Fitting a minibinder to a helix and a strand edge of lumazine synthase

How does a small protein hold on to a surface where greasy side chains, charged groups and backbone hydrogen-bonding sites lie side by side? Covering hydrocarbon is favorable, but a polar group stripped of its water needs a new partner. That was the problem posed by 6,7-dimethyl-8-ribityllumazine synthase from the Stenosarchaea group, an enzyme of riboflavin biosynthesis.

The target sequence was: MNIAVVRAEFNQQYTDEMLEAAQNKIEEAEAELRETVEVPGVHEIPLAAARLLRREDIDGVVALGAVIEGATDHDQVIAQNVSKQLIELSCEEEKPVGYGVIGPGVSWAQVEQRTEQYAEEAVEAVVDMS

The 90-residue minibinder began as: MRRRVRLLEVVRARLDGIEYEVDFYENSRGNFFVALLASDGFVFLVRFNPEDGKPKPLFASEKDHEIRFKFAERNFPAFRRRRRRRRRRR

The two are predicted to dock like this:
């Protein structure tokens, strides 16, 4: 199973931890990490995911990002739009997407406790849905 | 520009202080999907196969998403009405 990862750089100290956890989980599941794409923020994830999902050599995509408490109402609306865009891509391409985006509405303390878990569960979702 | 999935219906409800949205989609291949979105960030998508009626998961935000989807399915009559109409397609 060939998995691609899209990782947002915003809040990189957490999304670096998420990427490492995702890499380890992909290896544990005996899947192949075919490609990792980095994007500046959560807003840019859907375009990168679309390009990856349309590739014949990619079976599923894991999206990694963090939107943390203290973000504006605008950030919350945009995060909701990102999840809908990814849903529509998954529908059209009929390929699994693991949604490992933390927040909105999560404090810095909650992020530190959950980074590994969010990434691992997103990978597990893709593997289980294949 | 990518191919366009069609949004067929949106149903909204509030349950236990959480706002839910149920979206029904059809893709360009004629396959049907149901998405459940919650105001607390939960998102889950299944492919609906009208011939056998068993959904195939395609999108998840967290572990245990199927438990919450089944809870919503039992509590939102729109899931039941939409599922019955799909099985009786002409």
């Amino acid at each position: 199973m060939n998995i691609a990862v899209v990782r947002a750089e915003f809040n990189q100290q957490y999304t670096d931890e998420m990427l490492e956890a995702a890499q380890n989980k992909i290896e544990e599941a005996e899947a192949e990490l075919r490609e990792t794409v980095e994007v500046p923020g959560v807003h840019e994830i859907p375009l990168a995911a679309a390009r990856l999902l349309r590739r014949e050599d990619i079976d599923g995509v894991v999206a990694l990002g963090a939107v943390i408490e203290g973000a504006t109402d605008h950030d919350q609306v945009i995060a909701q739009n990102v999840s809908k865009q990814l849903i529509e891509l998954s529908c059209e391409e009929e390929k699994p997407v693991g949604y490992g985006v933390i927040g909105p509405g999560v404090s810095w303390a909650q992020v530190e406790q959950r980074t590994e878990q969010y990434a691992e569960e997103a990978v597990e979702a893709v593997v289980d849905m294949s | 520009m990518r191919r366009r999935v069609r949004l067929l219906e949106v149903v909204r409800a509030r349950l236990d202080g959480i706002e839910y949205e149920v979206d029904f989609y059809e893709n360009s291949r004629g396959n049907f999907f149901v998405a459940l979105l919650a105001s607390d960030g939960f998102v889950f998508l299944v492919r609906f196969n009208p011939e056998d009626g068993k959904p195939k998961p395609l999108f998840a935000s967290e572990k245990d998403h199927e438990i919450r989807f089944k809870f919503a399915e039992r509590n939102f009559p729109a899931f039941r009405r939409r599922r019955r109409r799909r099985r009786r397609r002409r």

Every structure and every effect on binding here came from computation, and none from experiment.

In the starting model, the binder's sheet lay across the target helix bearing Ile87 and Cys91, and its fifth strand paired with the target's Val97 and Tyr99. Each mutant was built on the best design so far, the parent, and compared with it. Substitutions always refer to the binder, and since they came in groups, none could be judged alone.

We began with Tyr25Phe/Phe33Leu/Pro57Ile/Phe59Glu. Tyr25 and Phe33 both rested on the target's Cys91, Pro57 on its Met129, and Phe59 on its Leu86, Ile87, Val97 and Tyr99. The predicted verdict was greatly reduced binding. No reliable pose emerged, but a carboxylate pushed into that hydrophobic patch was a plausible cause.

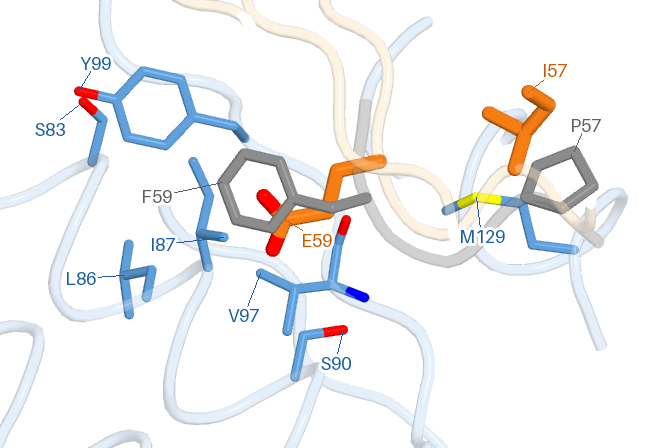
Phe59Glu and Pro57Ile laid onto the parent's pose near target Ile87, Val97 and Met129, with old side chains gray, new ones orange and target residues blue. Each close-up shows one of several predicted models, with close polar atoms joined by dashes; the discussion ignores those that don't recur across predictions.

In Pro57Asn/Leu58Ser, the proline had touched the target's Met129, while the leucine had leaned on its Glu94 and made backbone hydrogen bonds to its Ser90 and Val97. The mutant was predicted to be a poorer binder than the parent. Asn57 still met Met129, but Ser58 lost the leucine's contacts and binder Ala60 lost its bond to target Tyr99, suggesting that the strands had come out of alignment.

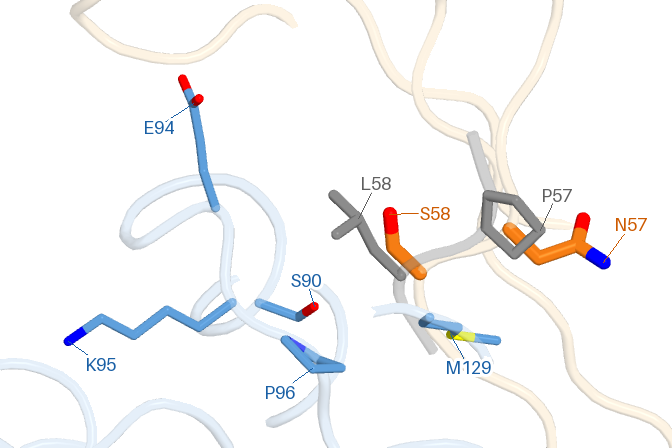
Leu58Ser and Pro57Asn with target Ser90, Glu94 and Met129.

Ala35Met/Glu62Asp changed an alanine lying against the target's Ile87 and a glutamate that grazed its Glu121. This likely made a far looser binder. The complex could not be modelled with confidence, though methionine may simply have been too long for the space over Ile87.

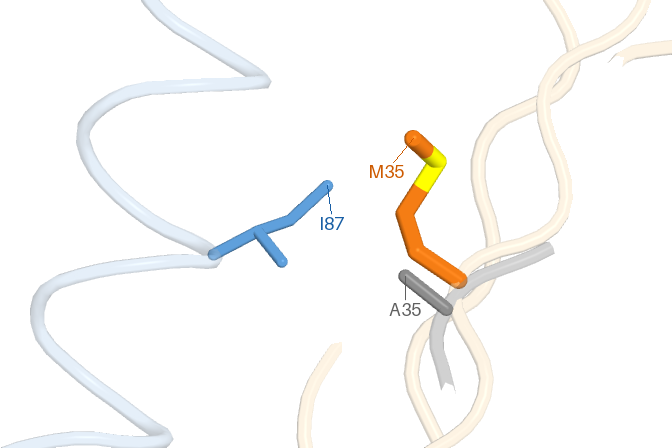
Ala35Met with target Ile87.

Arg2Lys/Arg4Gln altered a loop where Arg2 sat near the like charge of target Arg54 and Arg4 brushed target Glu92. In the model, the binder appeared to hold just as tightly. Lys2 had no lasting contact and Gln4 still only brushed Glu92, so these positions seemed peripheral. The parent was retained.

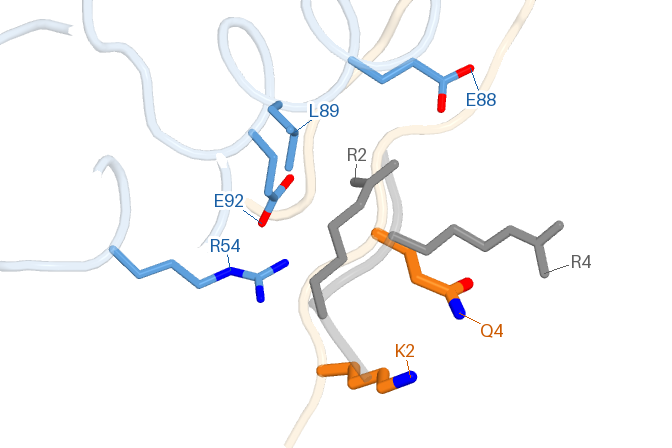
Arg2Lys and Arg4Gln with target Arg54 and Glu92.

Tyr25Phe/Leu58Phe involved the tyrosine covering the target's Ile87, Glu88 and Cys91, and the leucine paired with its Val97. Against the parent, the prediction came out worse. Phe25 kept the same packing. Phe58 spread over target Ser90, Glu94, Lys95 and Pro96 but lost its backbone hydrogen bonds, for which the wider contact apparently did not compensate.

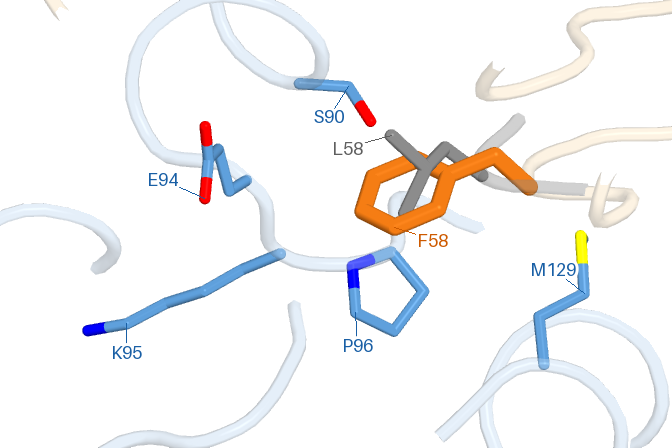
Leu58Phe with target Ser90, Glu94, Lys95 and Pro96.

With Leu45Phe/Glu62Lys, the residues replaced were a leucine on the target's Ile87 and Cys91 and the glutamate near its Glu121. The computed verdict was reduced binding. Phe45 traded Ile87 for Ser90, Lys62 found no steady partner, and binder Leu58 lost its backbone bonds. The larger ring may have propped the strands apart.

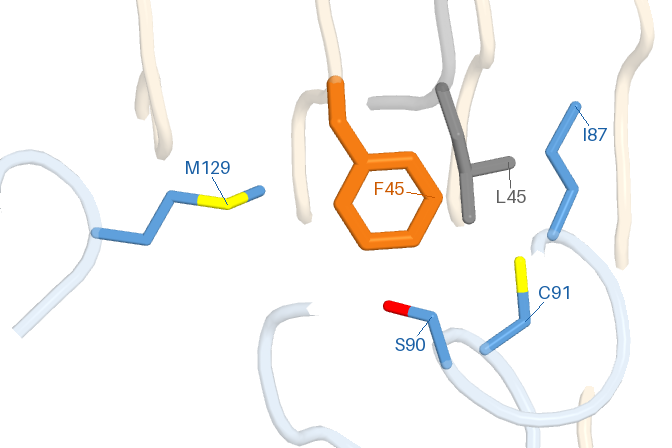
Leu45Phe with target Ile87, Ser90 and Cys91.

Ser61Leu/Lys63Arg changed residues that only skimmed the target, the serine at Tyr99 and the lysine at Glu121 and Glu124. A poorer binder than the parent was predicted. The new side chains also made only glancing contact, while the binder's Arg47 lost its salt bridge to target Glu94 and its Ala60 no longer bonded to Tyr99. Extra bulk here perhaps disturbed the adjoining strand.

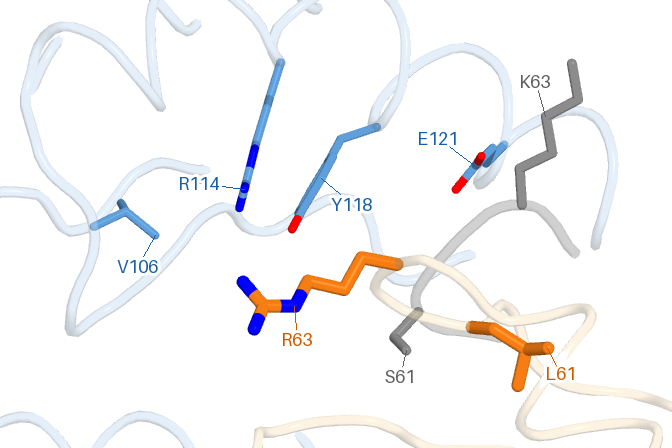
Lys63Arg and Ser61Leu near target Tyr118 and Glu121, with the old binder laid onto the new pose.

In Ser28Glu/Glu62Arg, the serine had hydrogen-bonded to the target's Glu92 through both backbone and side chain, and the glutamate had grazed its Glu121. The pair likely loosened the binder. Glu28 lost those bonds, as might be expected of one acid facing another, and Arg62 hardly reached target Tyr118 and Glu121.

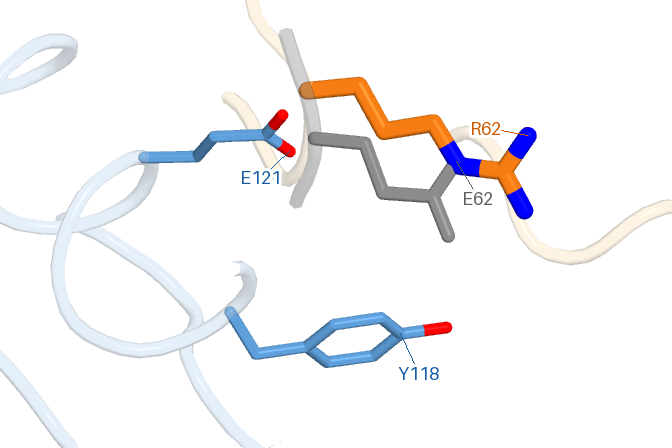
Glu62Arg with target Tyr118 and Glu121.

Phe59Leu/Lys63Ser replaced the ring on the target's Leu86, Ile87, Val97 and Tyr99, along with the lysine skimming its Glu121 and Glu124. The modelled binder appeared to hold far more tightly, and it became the parent. Leu59 packed on Leu86, Ile87, Ser90 and Val97, while Ser63 hydrogen-bonded to Glu121. Binder Val43 also reached target Tyr99, and binder Arg29 gained a salt bridge to target Glu92. A smaller hydrophobe may have let the sheet settle, and a short hydroxyl side chain may have suited the acid better than a flexible lysine.

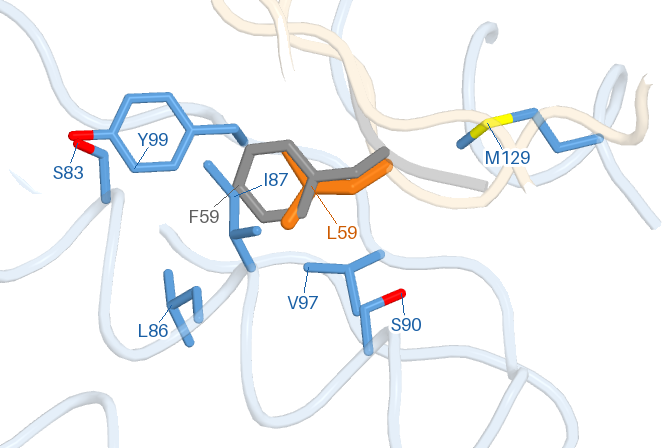
Phe59Leu with target Leu86, Ile87, Ser90 and Val97.

Asn31Leu/Leu58Asn removed an amide hydrogen-bonded to the target's Glu94 and the leucine that lay on its Glu94 and Lys95. Relative to the new parent, the prediction was far worse. The pose moved, Asn58 lost steady contact, and Leu31 merely pressed against Glu94, which also lost its salt bridge from binder Arg47. Leaving that acid with fewer polar partners probably added to the cost of unpairing the strand.

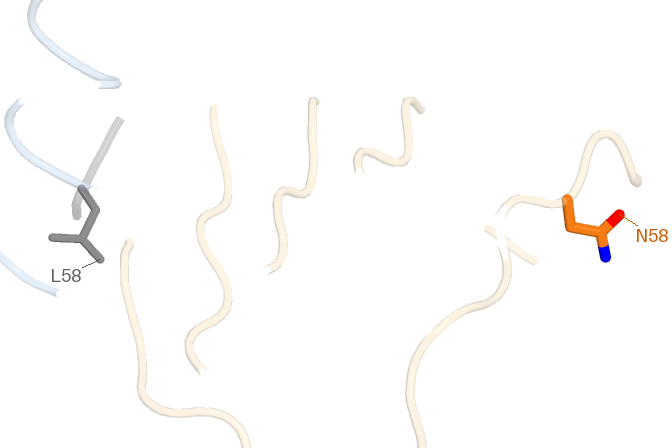
Leu58Asn, with the old binder laid onto the new pose and no target residue close enough to draw.

Glu62Thr/His65Tyr concerned two loop residues in faint contact, the glutamate with target Glu121 and Ala125, the histidine with target Met129. The predicted verdict was improved binding, and both substitutions were carried forward. Thr62 hydrogen-bonded to Glu121 and packed against it, while Tyr65 lay on target Asp128 and Met129. Relief of charge repulsion seemed an incomplete explanation, since Lys62 and Arg62 had not engaged Glu121 well; threonine's compact hydroxyl and methyl may have fitted better.

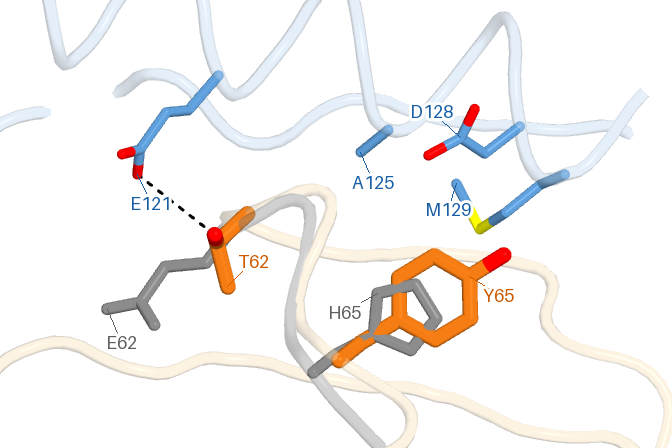
Glu62Thr and His65Tyr with target Glu121, Ala125, Asp128 and Met129.

In Arg4Phe/Pro57Arg/Leu58Val/Thr62Asn, the old residues had respectively brushed the target's Glu92, rested on its Met129, paired with its Val97 and bonded to its Glu121. This was predicted to be a much poorer binder. Phe4 gained packing on Glu92, but the pose shifted, Arg57 made little contact, Val58 moved to Met129 and Asn62 let go. Once again, lost strand pairing was a likely contributor.

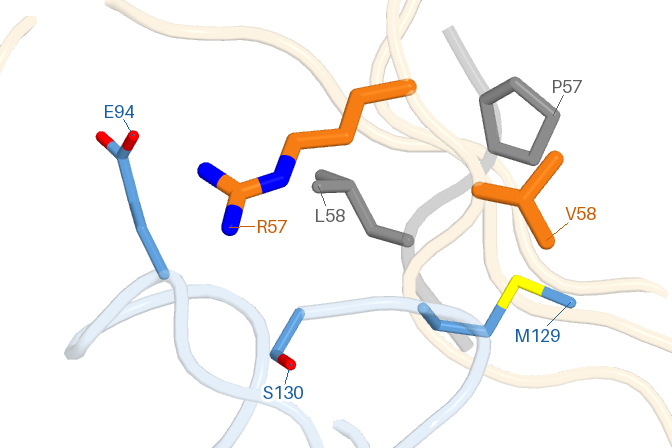
Leu58Val and Pro57Arg near target Glu94, Met129 and Ser130, with the old binder laid onto the new pose.

Phe33Leu/Leu58Lys changed the ring on the target's Cys91 and Glu94, and the leucine beside its Glu94 and Lys95. The combination likely made the binder far looser. Leu33 kept the ring's partners, but Lys58 had none, and in the displaced pose binder Ala35 and Leu45 left target Ile87. Repulsion from Lys95 was conceivable, but uncharged replacements had also lost the pairing, so leucine's shape seemed the broader explanation.

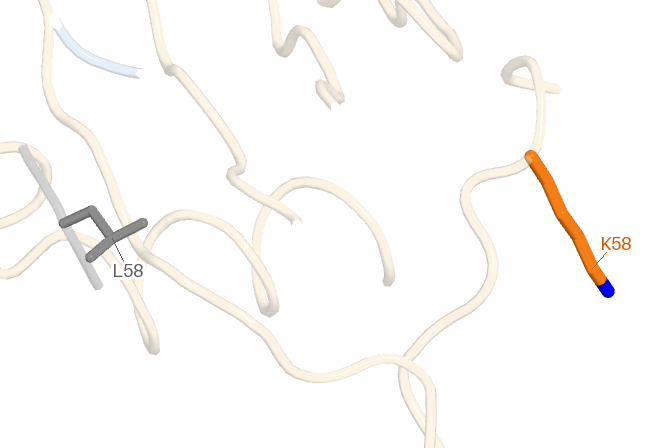
Leu58Lys, with the old binder laid onto the new pose and no target residue close enough to draw.

Arg47Asn/Pro57Leu replaced an arginine salt-bridged to the target's Glu94 and the proline on its Met129. The computed binder appeared to hold much less tightly. Asn47, short and neutral, made no steady contact. Leu57 still touched Met129, but binder Ala60 and Tyr65 no longer did. Losing the ion pair, the proline's backbone constraint, or both could have been responsible.

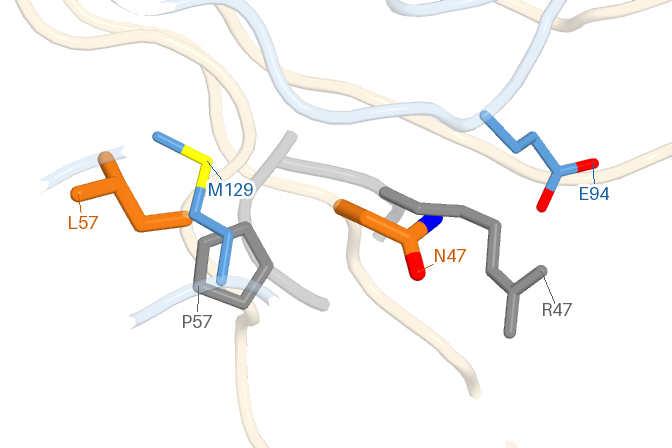
Pro57Leu and Arg47Asn with target Glu94 and Met129.

With Val5Ala/Glu21His, we came to a valine on the target's Cys91 and Glu92 and a glutamate salt-bridged to its Lys84. The prediction was about equivalent to the parent, which stayed in place. Both new residues made only faint contact, suggesting that these interactions at the rim contributed little.

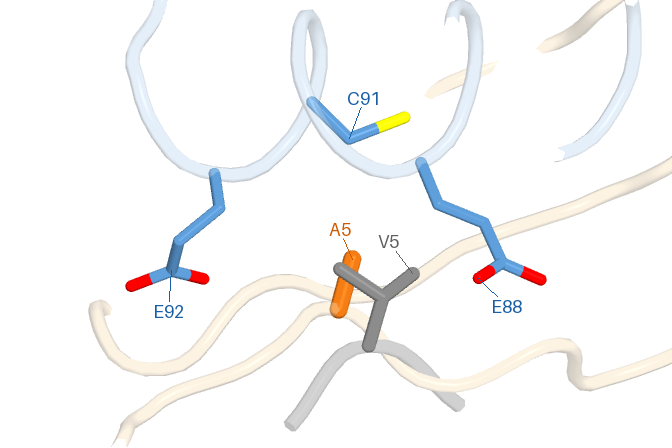
Val5Ala with target Glu88, Cys91 and Glu92.

Glu21Leu/Ser28Gly took the same glutamate from target Lys84 and the serine from target Glu92. The modelled verdict was reduced binding. Leu21 just grazed target Gln80 and Lys84, Gly28 lost contact, and binder Arg29 lost its salt bridge to Glu92. Because the previous mutant had tolerated losing the Lys84 bridge, the missing serine was the stronger suspect.

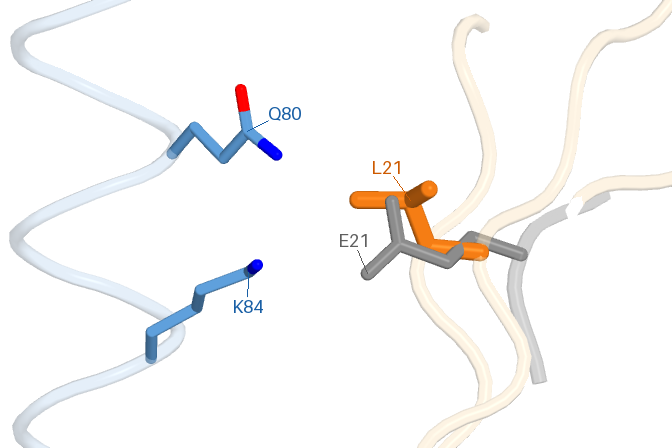
Glu21Leu with target Gln80 and Lys84.

In Arg3Leu/Ser28Gln/Arg29Tyr/Leu37Phe, Arg3 had lacked a steady partner, Ser28 had bonded to target Glu92, Arg29 had bridged target Glu92 and Glu94, and Leu37 had touched target Ile87. The mutant was expected to bind more poorly than the parent. Leu3 and Phe37 added packing along the target helix, but Gln28 bonded only to the backbone of Glu92 and Tyr29 scarcely touched either acid. The lost polar contacts probably outweighed the added packing.

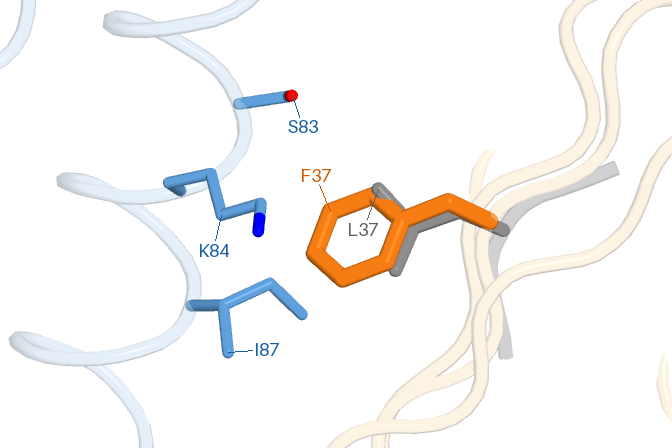
Leu37Phe with target Ser83, Lys84 and Ile87.

Glu21Leu/Leu59Lys/Ser61Thr/Tyr65Phe changed the partner of target Lys84, the leucine in the patch around target Val97, the serine on target Tyr99 and the tyrosine on target Asp128 and Met129. These likely made a far looser binder. No trustworthy pose was found. As with Glu59 earlier, burying a charge was the natural suspicion.

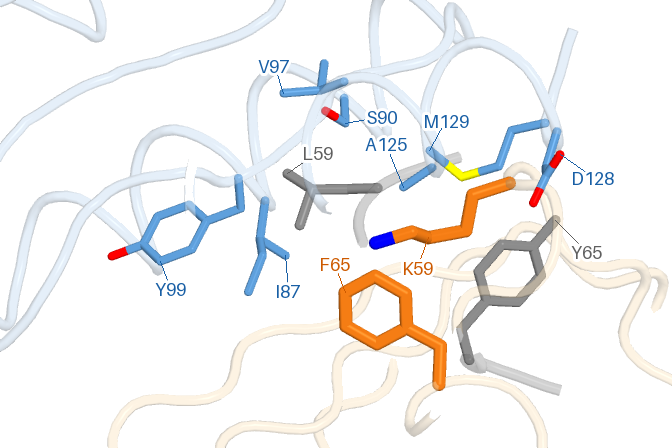
Leu59Lys and Tyr65Phe laid onto the parent's pose near target Ile87, Val97, Asp128 and Met129.

Of the residues changed in Val11Ile/Glu26Gln/Leu37Val/Pro77Ala, only Leu37 had steady contact with the target, at Ile87. In the prediction, the binder appeared to hold more tightly, and all four substitutions were kept. Val37 barely reached Ile87 and the others still had no stable contact, so the interface did not explain the gain.

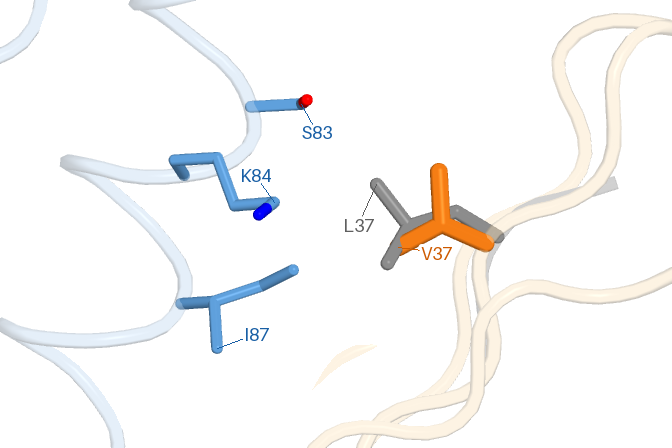
Leu37Val with target Ser83, Lys84 and Ile87.

That mutant was the best overall, with a confidently modelled interface and far better predicted binding than the start. It carried Val11Ile/Glu26Gln/Leu37Val/Phe59Leu/Glu62Thr/Lys63Ser/His65Tyr/Pro77Ala.

Its sequence was: MRRRVRLLEVIRARLDGIEYEVDFYQNSRGNFFVALVASDGFVFLVRFNPEDGKPKPLLASTSDYEIRFKFAERNFAAFRRRRRRRRRRR

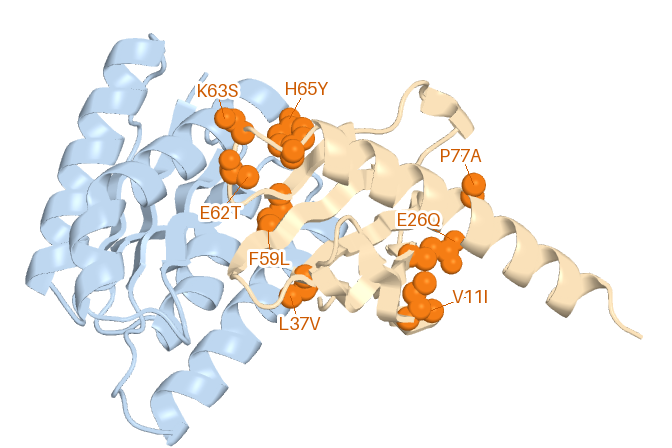
The whole final complex, with the target pale blue, the binder pale orange and side chains that differ from the start as orange spheres.

What, then, did this target want? The predictions favored an intact backbone pairing of binder Leu58 and Ala60 with target Val97 and Tyr99. Every mutant that replaced Leu58 or Pro57 fared worse, although always with other substitutions present. They favored a medium-sized hydrophobe such as leucine at binder position 59, and disfavored either charge there. Over the target's Ile87 and Cys91, they favored keeping binder Tyr25, Phe33, Ala35 and Leu45, and avoiding added bulk at 35 and 45.

Around that core, the predictions favored polar partners for the target's Glu92 and Glu94, supplied by binder Asn27, Ser28, Arg29, Asn31 and Arg47. Short hydroxyl side chains suited binder positions 62 and 63, which ended up bonded to target Glu121 and Glu124 respectively, with Tyr65 covering target Met129. Binder positions 2, 4, 5 and 21 seemed more forgiving. What the models argued against was extra side-chain contact bought at the price of the strand pairing or the hydrogen bonds and salt bridges to those acids.